Target, a DUF5082 domain-containing protein from Lactococcus: MQRDRSADQRLELNRLISYKENQLDEFSQEKKNIQRQIEAYQNQMNHLFREEEETYYQAEQGGQKLGWSAETFREVRREIQNVSERQLGQLEQDYRNESNRIQEEIEMTHQERNQLPWD

Starting design, a 72-residue minibinder: SKSSDPREIVKMILEILRYIEELKGSGMSEEEKKSKVAEKFHSLKRKLKNPNFFTEEELEELLEFLISFVDA

Structure prediction before any mutation:
Amino acid sequence: MQRDRSADQRLELNRLISYKENQLDEFSQEKKNIQRQIEAYQNQMNHLFREEEETYYQAEQGGQKLGWSAETFREVRREIQNVSERQLGQLEQDYRNESNRIQEEIEMTHQERNQLPWD
Amino acid sequence: SKSSDPREIVKMILEILRYIEELKGSGMSEEEKKSKVAEKFHSLKRKLKNPNFFTEEELEELLEFLISFVDA
């Protein structure tokens, strides 16, 4: 039985395409998981700083001067939120860049397969 | 991978803010206070128990932000 060499090459390219499509799906899921982690961390930070702000406010009502203000807590929370927003932006950019690279590889693999001779 | 516990970062930030207030009564120059704050921050950073959700670059940015309170 004679093997069709173009048939073997087409099969290998189809396997490569499937592999790269799985990588793209896995990358998309990882991006979503990391995004959820960033958002959860930001929410936890906001909660913890709000609790500290309340403790500071109650100490001030009792006549203690702690040396920092409620505005200090809000400035720190804003900076943490700014860091988180930059993390989300960088994640989106990294995902877009890598997704585009993988999609380009898939397209090139399709083109290589489509150029194979038929016998 | 595991994210770090945000309580460790909150504790670090609060310790730095408290330390800045202590230094304001010290008579040191602003440059000396900022150097002391940076030293304290890096000491606390090395003691973090879990992988930190902040990168090294982000922690340095946080330090620069906290140092701004030295002359506030």

The site spanned two helical stretches of the target, I34 to E52 and T72 to Q87, together with loop residues G67 and W68. It offered nonpolar and aromatic side chains, including Y41, M45, F49, F73, V76 and I80, among charged ones such as E52, E79 and R86. The binder met this surface with helices 1 and 3.

Nothing was measured in a laboratory: structures and outcomes alike were computed predictions. Each round edited the best design so far, called the baseline, and was judged against it. Only improvements were carried forward.

## Round 1: S3E

Predicted binding after S3E remained comparable. The binder's serine had only grazed target Q37, and the glutamate found no lasting partner, suggesting that this spot early in helix 1 contributed little.

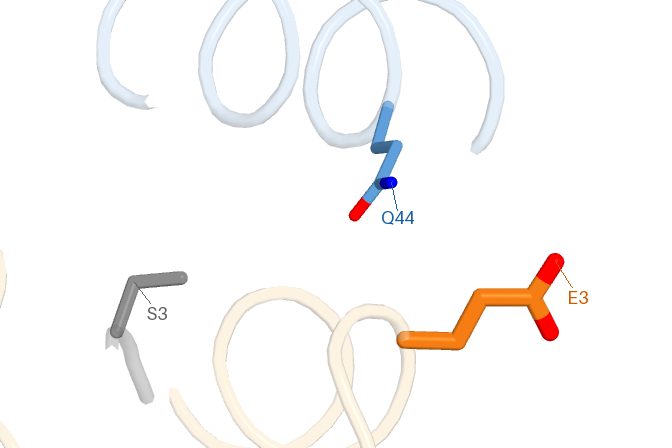
S3E near target Q44, with the old binder laid onto the new pose; close-ups show the old side chain in gray, the new in orange and target residues in blue. Only one of the repeated predictions is pictured each time, with dashes for its possible hydrogen bonds; the description keeps to bonds found in a majority of the models.

## Round 2: S3R+L17M+F69W

S3R+L17M+F69W was predicted to disfavor complex formation. Binder R3 did not engage the target. Methionine at 17 exchanged target T72 for W68 and V76, while tryptophan at 69, in helix 3, kept target T72 and E75 but traded V76 for W68. Two new side chains converging on one ring may have fitted poorly, but neither was tested alone.

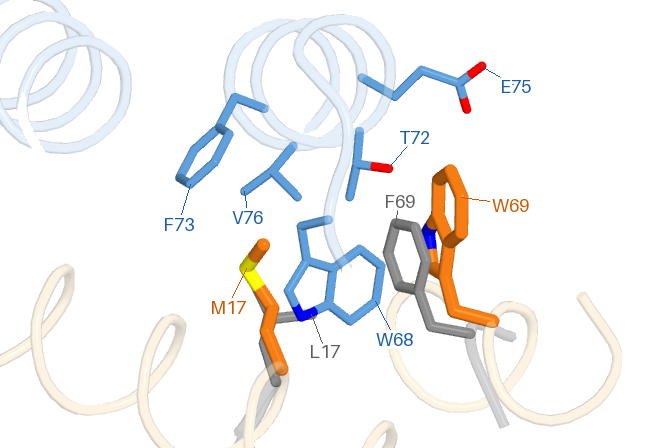
F69W and L17M with target W68, T72, F73, E75 and V76.

## Round 3: V10K

V10K was a predicted improvement on the baseline and was carried forward. The valine, in helix 1, had rested against target M45, L48 and F49. Lysine gave up M45, kept the other two and added a salt bridge to target E52. Its hydrocarbon stem probably stood in for valine while its charged tip reached the acid beside the nonpolar patch.

Farther along the helix, binder L17 gained a backbone hydrogen bond to target W68, and binder I20 settled against that ring. Binder L17 and F53 lost target T72 and Q37, respectively.

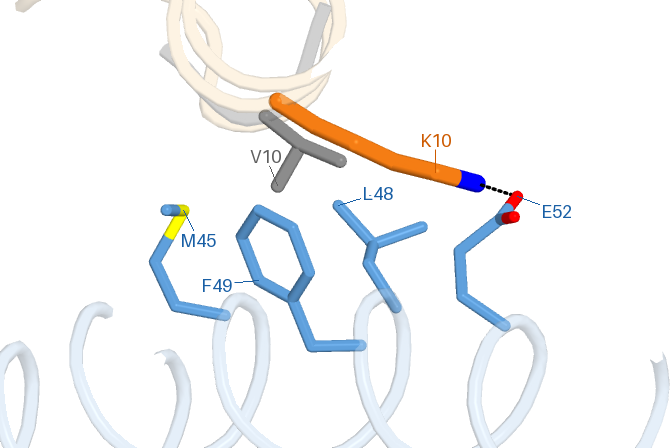
V10K with target M45, L48, F49 and E52.

## Round 4: S4N+E58K

Variant S4N+E58K showed essentially no change in predicted affinity. Binder N4 met target Y41 more fully than serine had. In helix 3, K58 lost the glutamate's hydrogen bond to target Q87 but lay against V83, R86 and Q87, and the backbone of binder T55 bonded to Q87 instead. These exchanges may have offset one another.

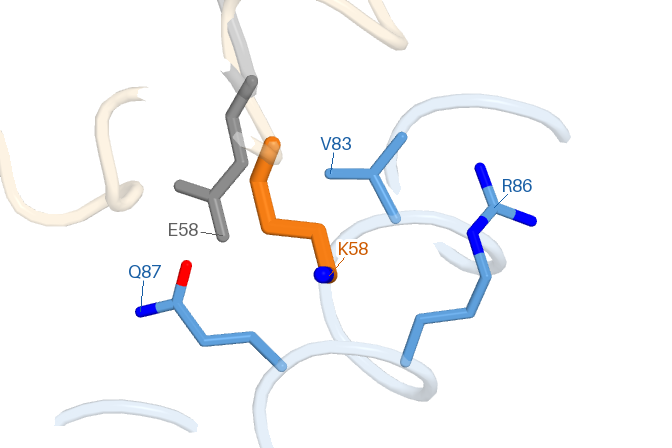
E58K with target V83, R86 and Q87.

## Round 5: F53N

Modelled binding after F53N stayed about level. The phenylalanine, at the start of helix 3, had touched target I38, Y41 and Q87. Asparagine retained Y41 and made a backbone hydrogen bond to Q87, so the aromatic ring appeared dispensable.

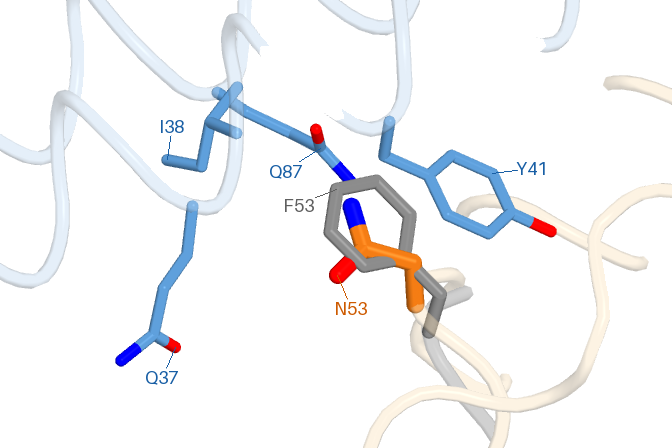
F53N with target Q37, I38, Y41 and Q87.

## Round 6: R7P

R7P was predicted to disfavor complex formation strongly. The arginine had only brushed target L48, yet the variant could not be placed reliably on the target. So faint a contact hardly explained the loss. More plausibly, proline, which lacks a backbone amide hydrogen, disturbed helix 1 directly after the binder's existing P6.

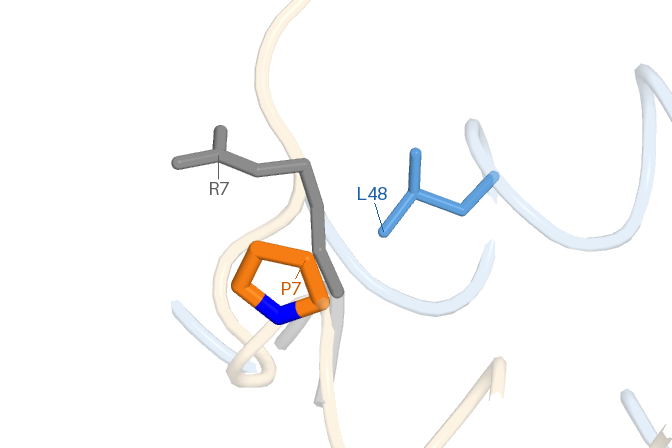
R7P beside target L48, with the variant laid onto the earlier design's pose.

## Round 7: F53W

F53W brought no appreciable predicted change from the baseline. Like asparagine before it, tryptophan lost target I38, kept Y41 and bonded to Q87 through its backbone. That a small polar residue and a large aromatic one behaved alike suggested little dependence on this side chain.

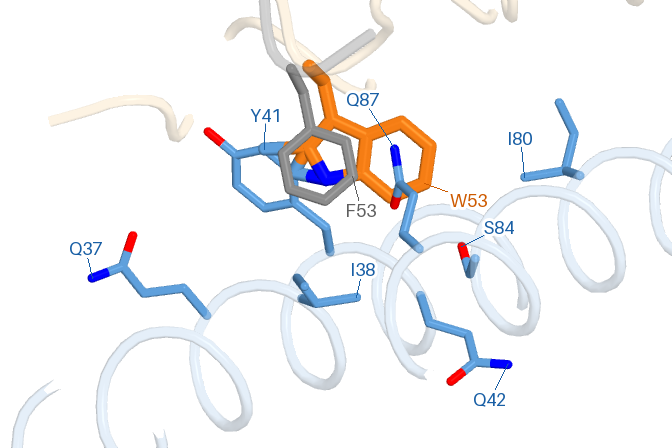
F53W among target residues including Q37, I38, Y41 and Q87.

## Round 8: L17M+F65I+F69L

Variant L17M+F65I+F69L showed a large loss in predicted affinity. Binder F65 had spanned target E75, V76 and E79, whereas isoleucine reached only E79. Binder F69 had covered target W68, T72 and E75, whereas leucine reached only T72. Methionine at 17 added target T72 and V76, although binder L14 and I20 lost their respective contacts with target F73 and W68.

The smaller aliphatic groups probably could not replace two broad rings along the target helix. However, L17M had also featured in the unfavorable round 2 and could not be cleared.

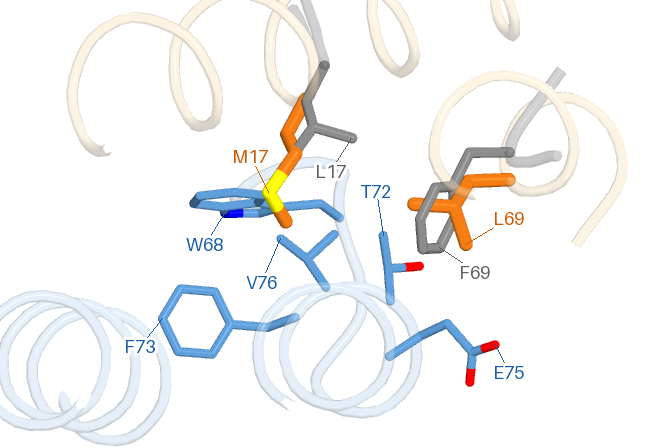
L17M and F69L with target W68, T72, F73, E75 and V76.

## Round 9: R7I+K24E+E61W

Computed binding after R7I+K24E+E61W remained comparable. Binder position 7 still skimmed target L48, and position 24 lost a faint contact with target W68. Tryptophan at 61 replaced a salt bridge to target R86 with packing against it, perhaps a fair exchange because aromatic rings associate well with arginine. The tolerance of isoleucine at 7 pointed to proline itself as the trouble in round 6.

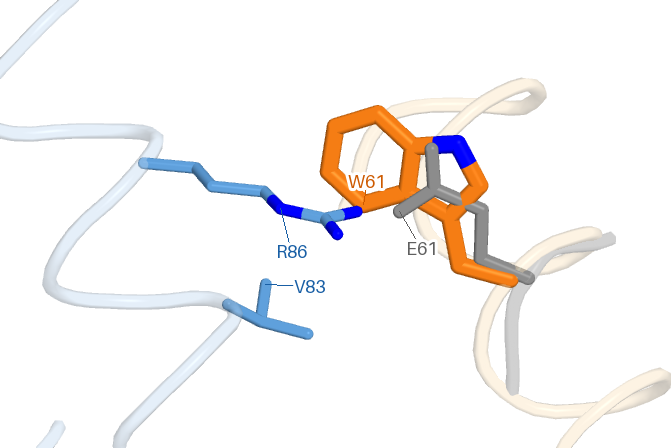
E61W with target V83 and R86.

## Round 10: T55I+L62I

T55I+L62I was predicted to favor complex formation, and both edits joined V10K in the baseline. Neither helix 3 position had engaged the target consistently. Now I55 lay against target Y41 and I62 against target I80, plausibly burying more nonpolar surface, though their separate shares were unknown.

Other contacts shifted too. Binder I9 replaced P6 against target Y41, binder E21 reached target W68, and binder N52 hydrogen-bonded to target Q37. Binder I13 and F53 let go of target V76 and I38, respectively.

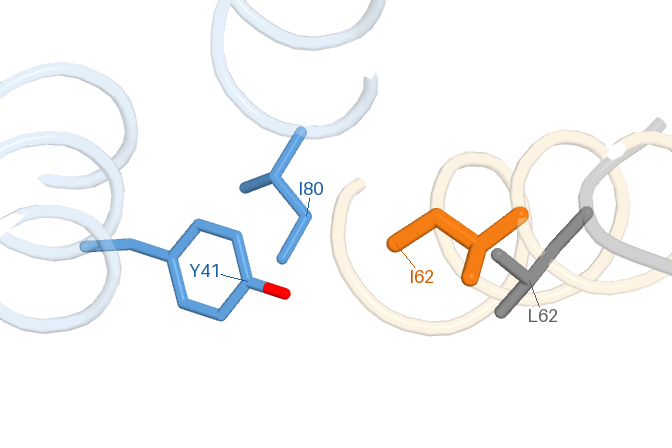
L62I with target Y41 and I80.

## Round 11: G27D+F53K+E58L

Variant G27D+F53K+E58L had about the same predicted affinity as the baseline. Binder loop position 27 stayed out of the interface, and lysine at 53 lost the phenylalanine's contact with target I34. Leucine at 58 kept target Y41 and V83 while exchanging a hydrogen bond to S84 for contact with I80. Added nonpolar packing may have balanced the losses.

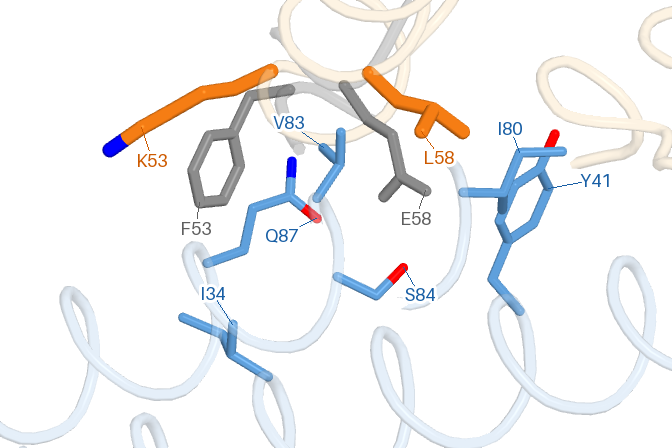
E58L and F53K with target I34, Y41, I80, V83, S84 and Q87.

## Round 12: R18D

Predicted binding after R18D was much as before. Both side chains made only glancing contact with target W68, so the charge reversal in helix 1 was probably too peripheral to matter.

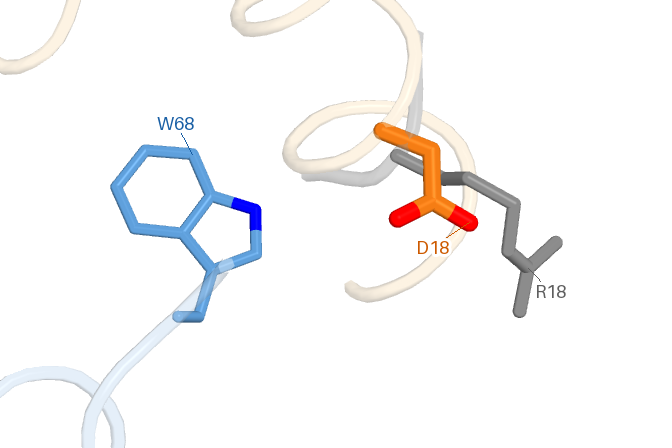
R18D beside target W68.

## Round 13: I13R+E61M

I13R+E61M was computed to disfavor complex formation severely, and no dependable bound arrangement emerged. Binder I13 had rested on target F49, while binder E61 had touched target V83 and paired with R86. Since round 9 had tolerated losing that salt bridge, the likelier cause was a long, charged arginine forced into nonpolar surroundings, although it was not tested alone.

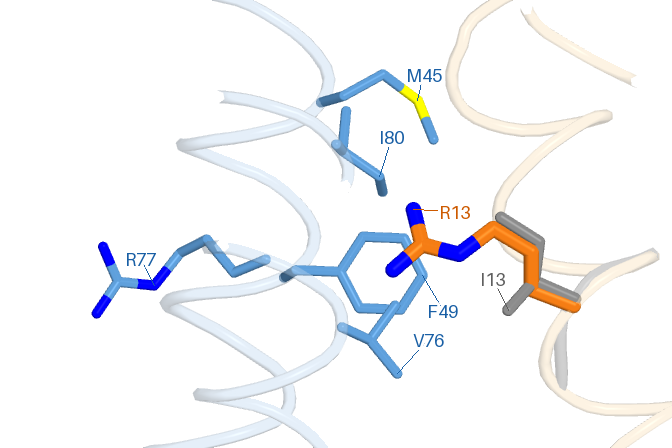
I13R with target M45, F49, V76, R77 and I80, the variant laid onto the earlier design's pose.

## Round 14: R7K+L17Y+F53Y

R7K+L17Y+F53Y was a predicted regression from the baseline. Binder K7 preserved contact with target L48, while Y53 lost target I34. Tyrosine at 17 stayed against target W68 but lost the backbone hydrogen bond to it and moved from F73 to T72. Binder E21 also parted from W68. Positions 7 and 53 had accepted other replacements, so suspicion fell on the bulkier residue at 17, without proof.

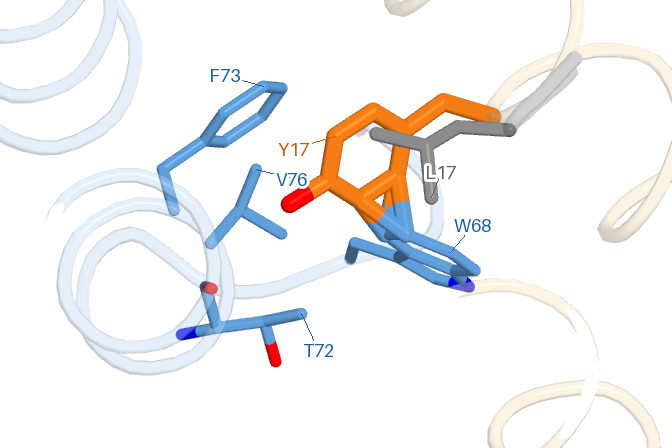
L17Y with target W68, T72, F73 and V76.

## Round 15: E21K+F65V

Variant E21K+F65V suffered a large drop in predicted affinity. Lysine at 21 kept the glutamate's contacts with target G67 and W68. Valine at 65, like isoleucine earlier, held target E79 but lost E75 and V76. Binder F69 picked up those two, apparently without making good the loss, and binder F54 left target Y41.

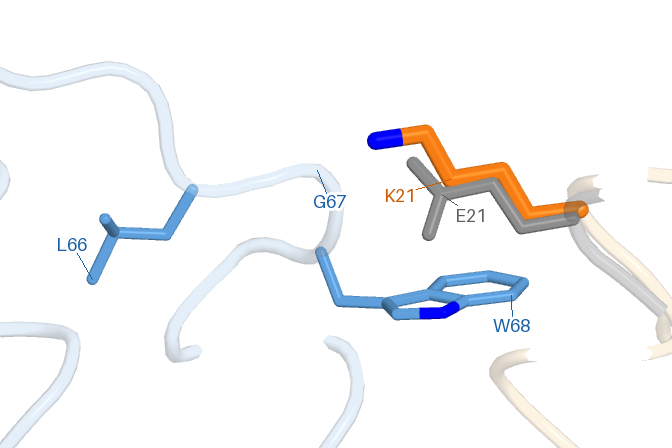
E21K with target L66, G67 and W68.

## Round 16: E21K+E58F

Modelled binding after E21K+E58F remained comparable. Binder K21 again lay against target G67 and W68. Phenylalanine at 58 kept target Y41 and V83, gave up the bond to S84 and reached I80, while binder I62 shifted from target I80 to E79. Packing thus seemed mostly redistributed. Unless E58F masked a cost of E21K, this result implicated F65V in the previous round.

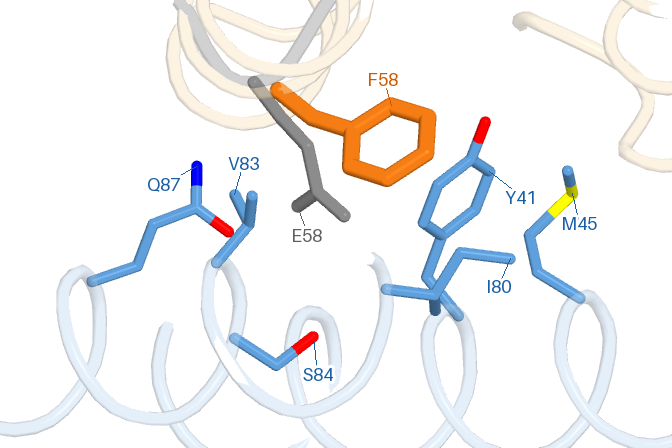
E58F with target Y41, M45, I80, V83, S84 and Q87.

## Round 17: I13T+L14V+E21V

I13T+L14V+E21V was predicted to disfavor complex formation greatly, leaving the binder's placement uncertain. In the baseline, I13 had met target F49, L14 target E52 and F73, and E21 the target loop. Shortening all three, and making position 13 polar, probably eroded the binding face of helix 1. No single edit could be blamed.

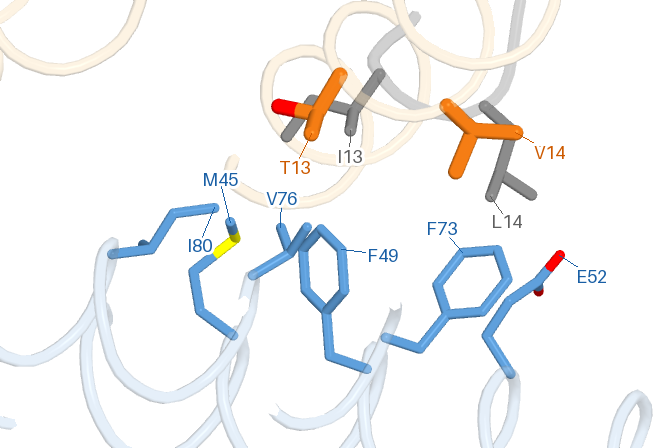
I13T and L14V with target M45, F49, E52, F73, V76 and I80.

## Round 18: K2I+P6A+I9S

K2I+P6A+I9S was a predicted improvement on the baseline, and all three edits were kept. Binder K2 had lacked a regular partner, whereas isoleucine lay across target Q37, A40 and Y41. Alanine at 6 retained target Q44 and M45 and added Y41. Serine at 9 stayed against target Y41 and M45 and gained a hydrogen bond to the tyrosine. Binder R7 lost target L48.

All three new residues converged on target Y41, which offers both a ring for packing and a hydroxyl for bonding. That fit may have explained the gain, but the credit belonged to the set.

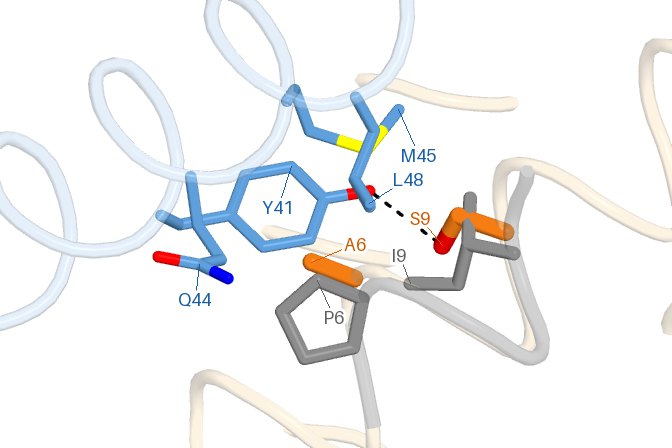
P6A and I9S with target Y41, Q44, M45 and L48.

## Round 19: I2A

Variant I2A showed no clear change in predicted affinity and was not kept. Alanine retained only target A40, while binder D5 came into contact with target Y41. The isoleucine's bulk therefore seemed unnecessary for the preceding gain, though removing the original lysine might still have mattered.

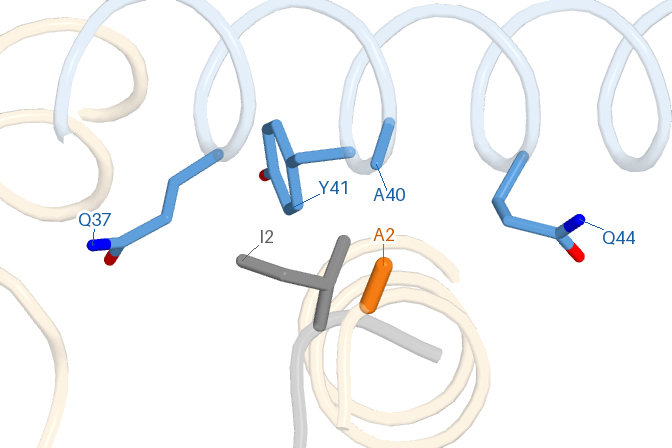
I2A with target Q37, A40, Y41 and Q44.

## The resulting design

The best design came from round 18 and carried K2I+P6A+I9S+V10K+T55I+L62I. It was predicted to bind far better than the start, with a confidently modelled interface.

Final sequence: SISSDARESKKMILEILRYIEELKGSGMSEEEKKSKVAEKFHSLKRKLKNPNFFIEEELEEILEFLISFVDA

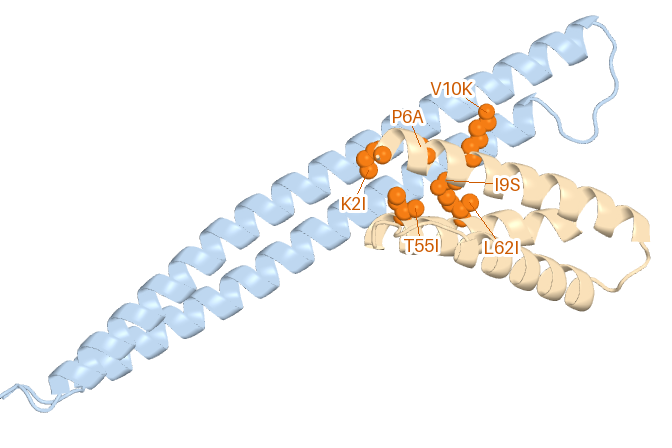
The whole final complex, with the target pale blue, the binder pale orange and side chains that differ from the start as orange spheres.

On binder helix 1, the predictions favored lysine at 10, lying over target L48 and F49 and pairing with E52, the only gain traced to a single edit. They also favored keeping aliphatic residues at 13, 14 and 17 against target F49, F73 and W68, and, as part of a set, alanine at 6 and a hydrogen-bonding serine at 9 beside target Y41.

On helix 3, they favored the isoleucine pair at 55 and 62 against target Y41 and I80, and phenylalanine at 65 across target E75, V76 and E79, with weaker evidence for phenylalanine at 69. Binder F54 contacted target Q37, I38, Y41 and Q87 but was never varied. Binder positions 53, 58 and 61 accepted quite different chemistries.

The changes to avoid, judged mostly from combined edits, were proline at binder position 7, charged or polar residues at 13, tyrosine and possibly methionine at 17, and smaller branched side chains in place of the ring at 65.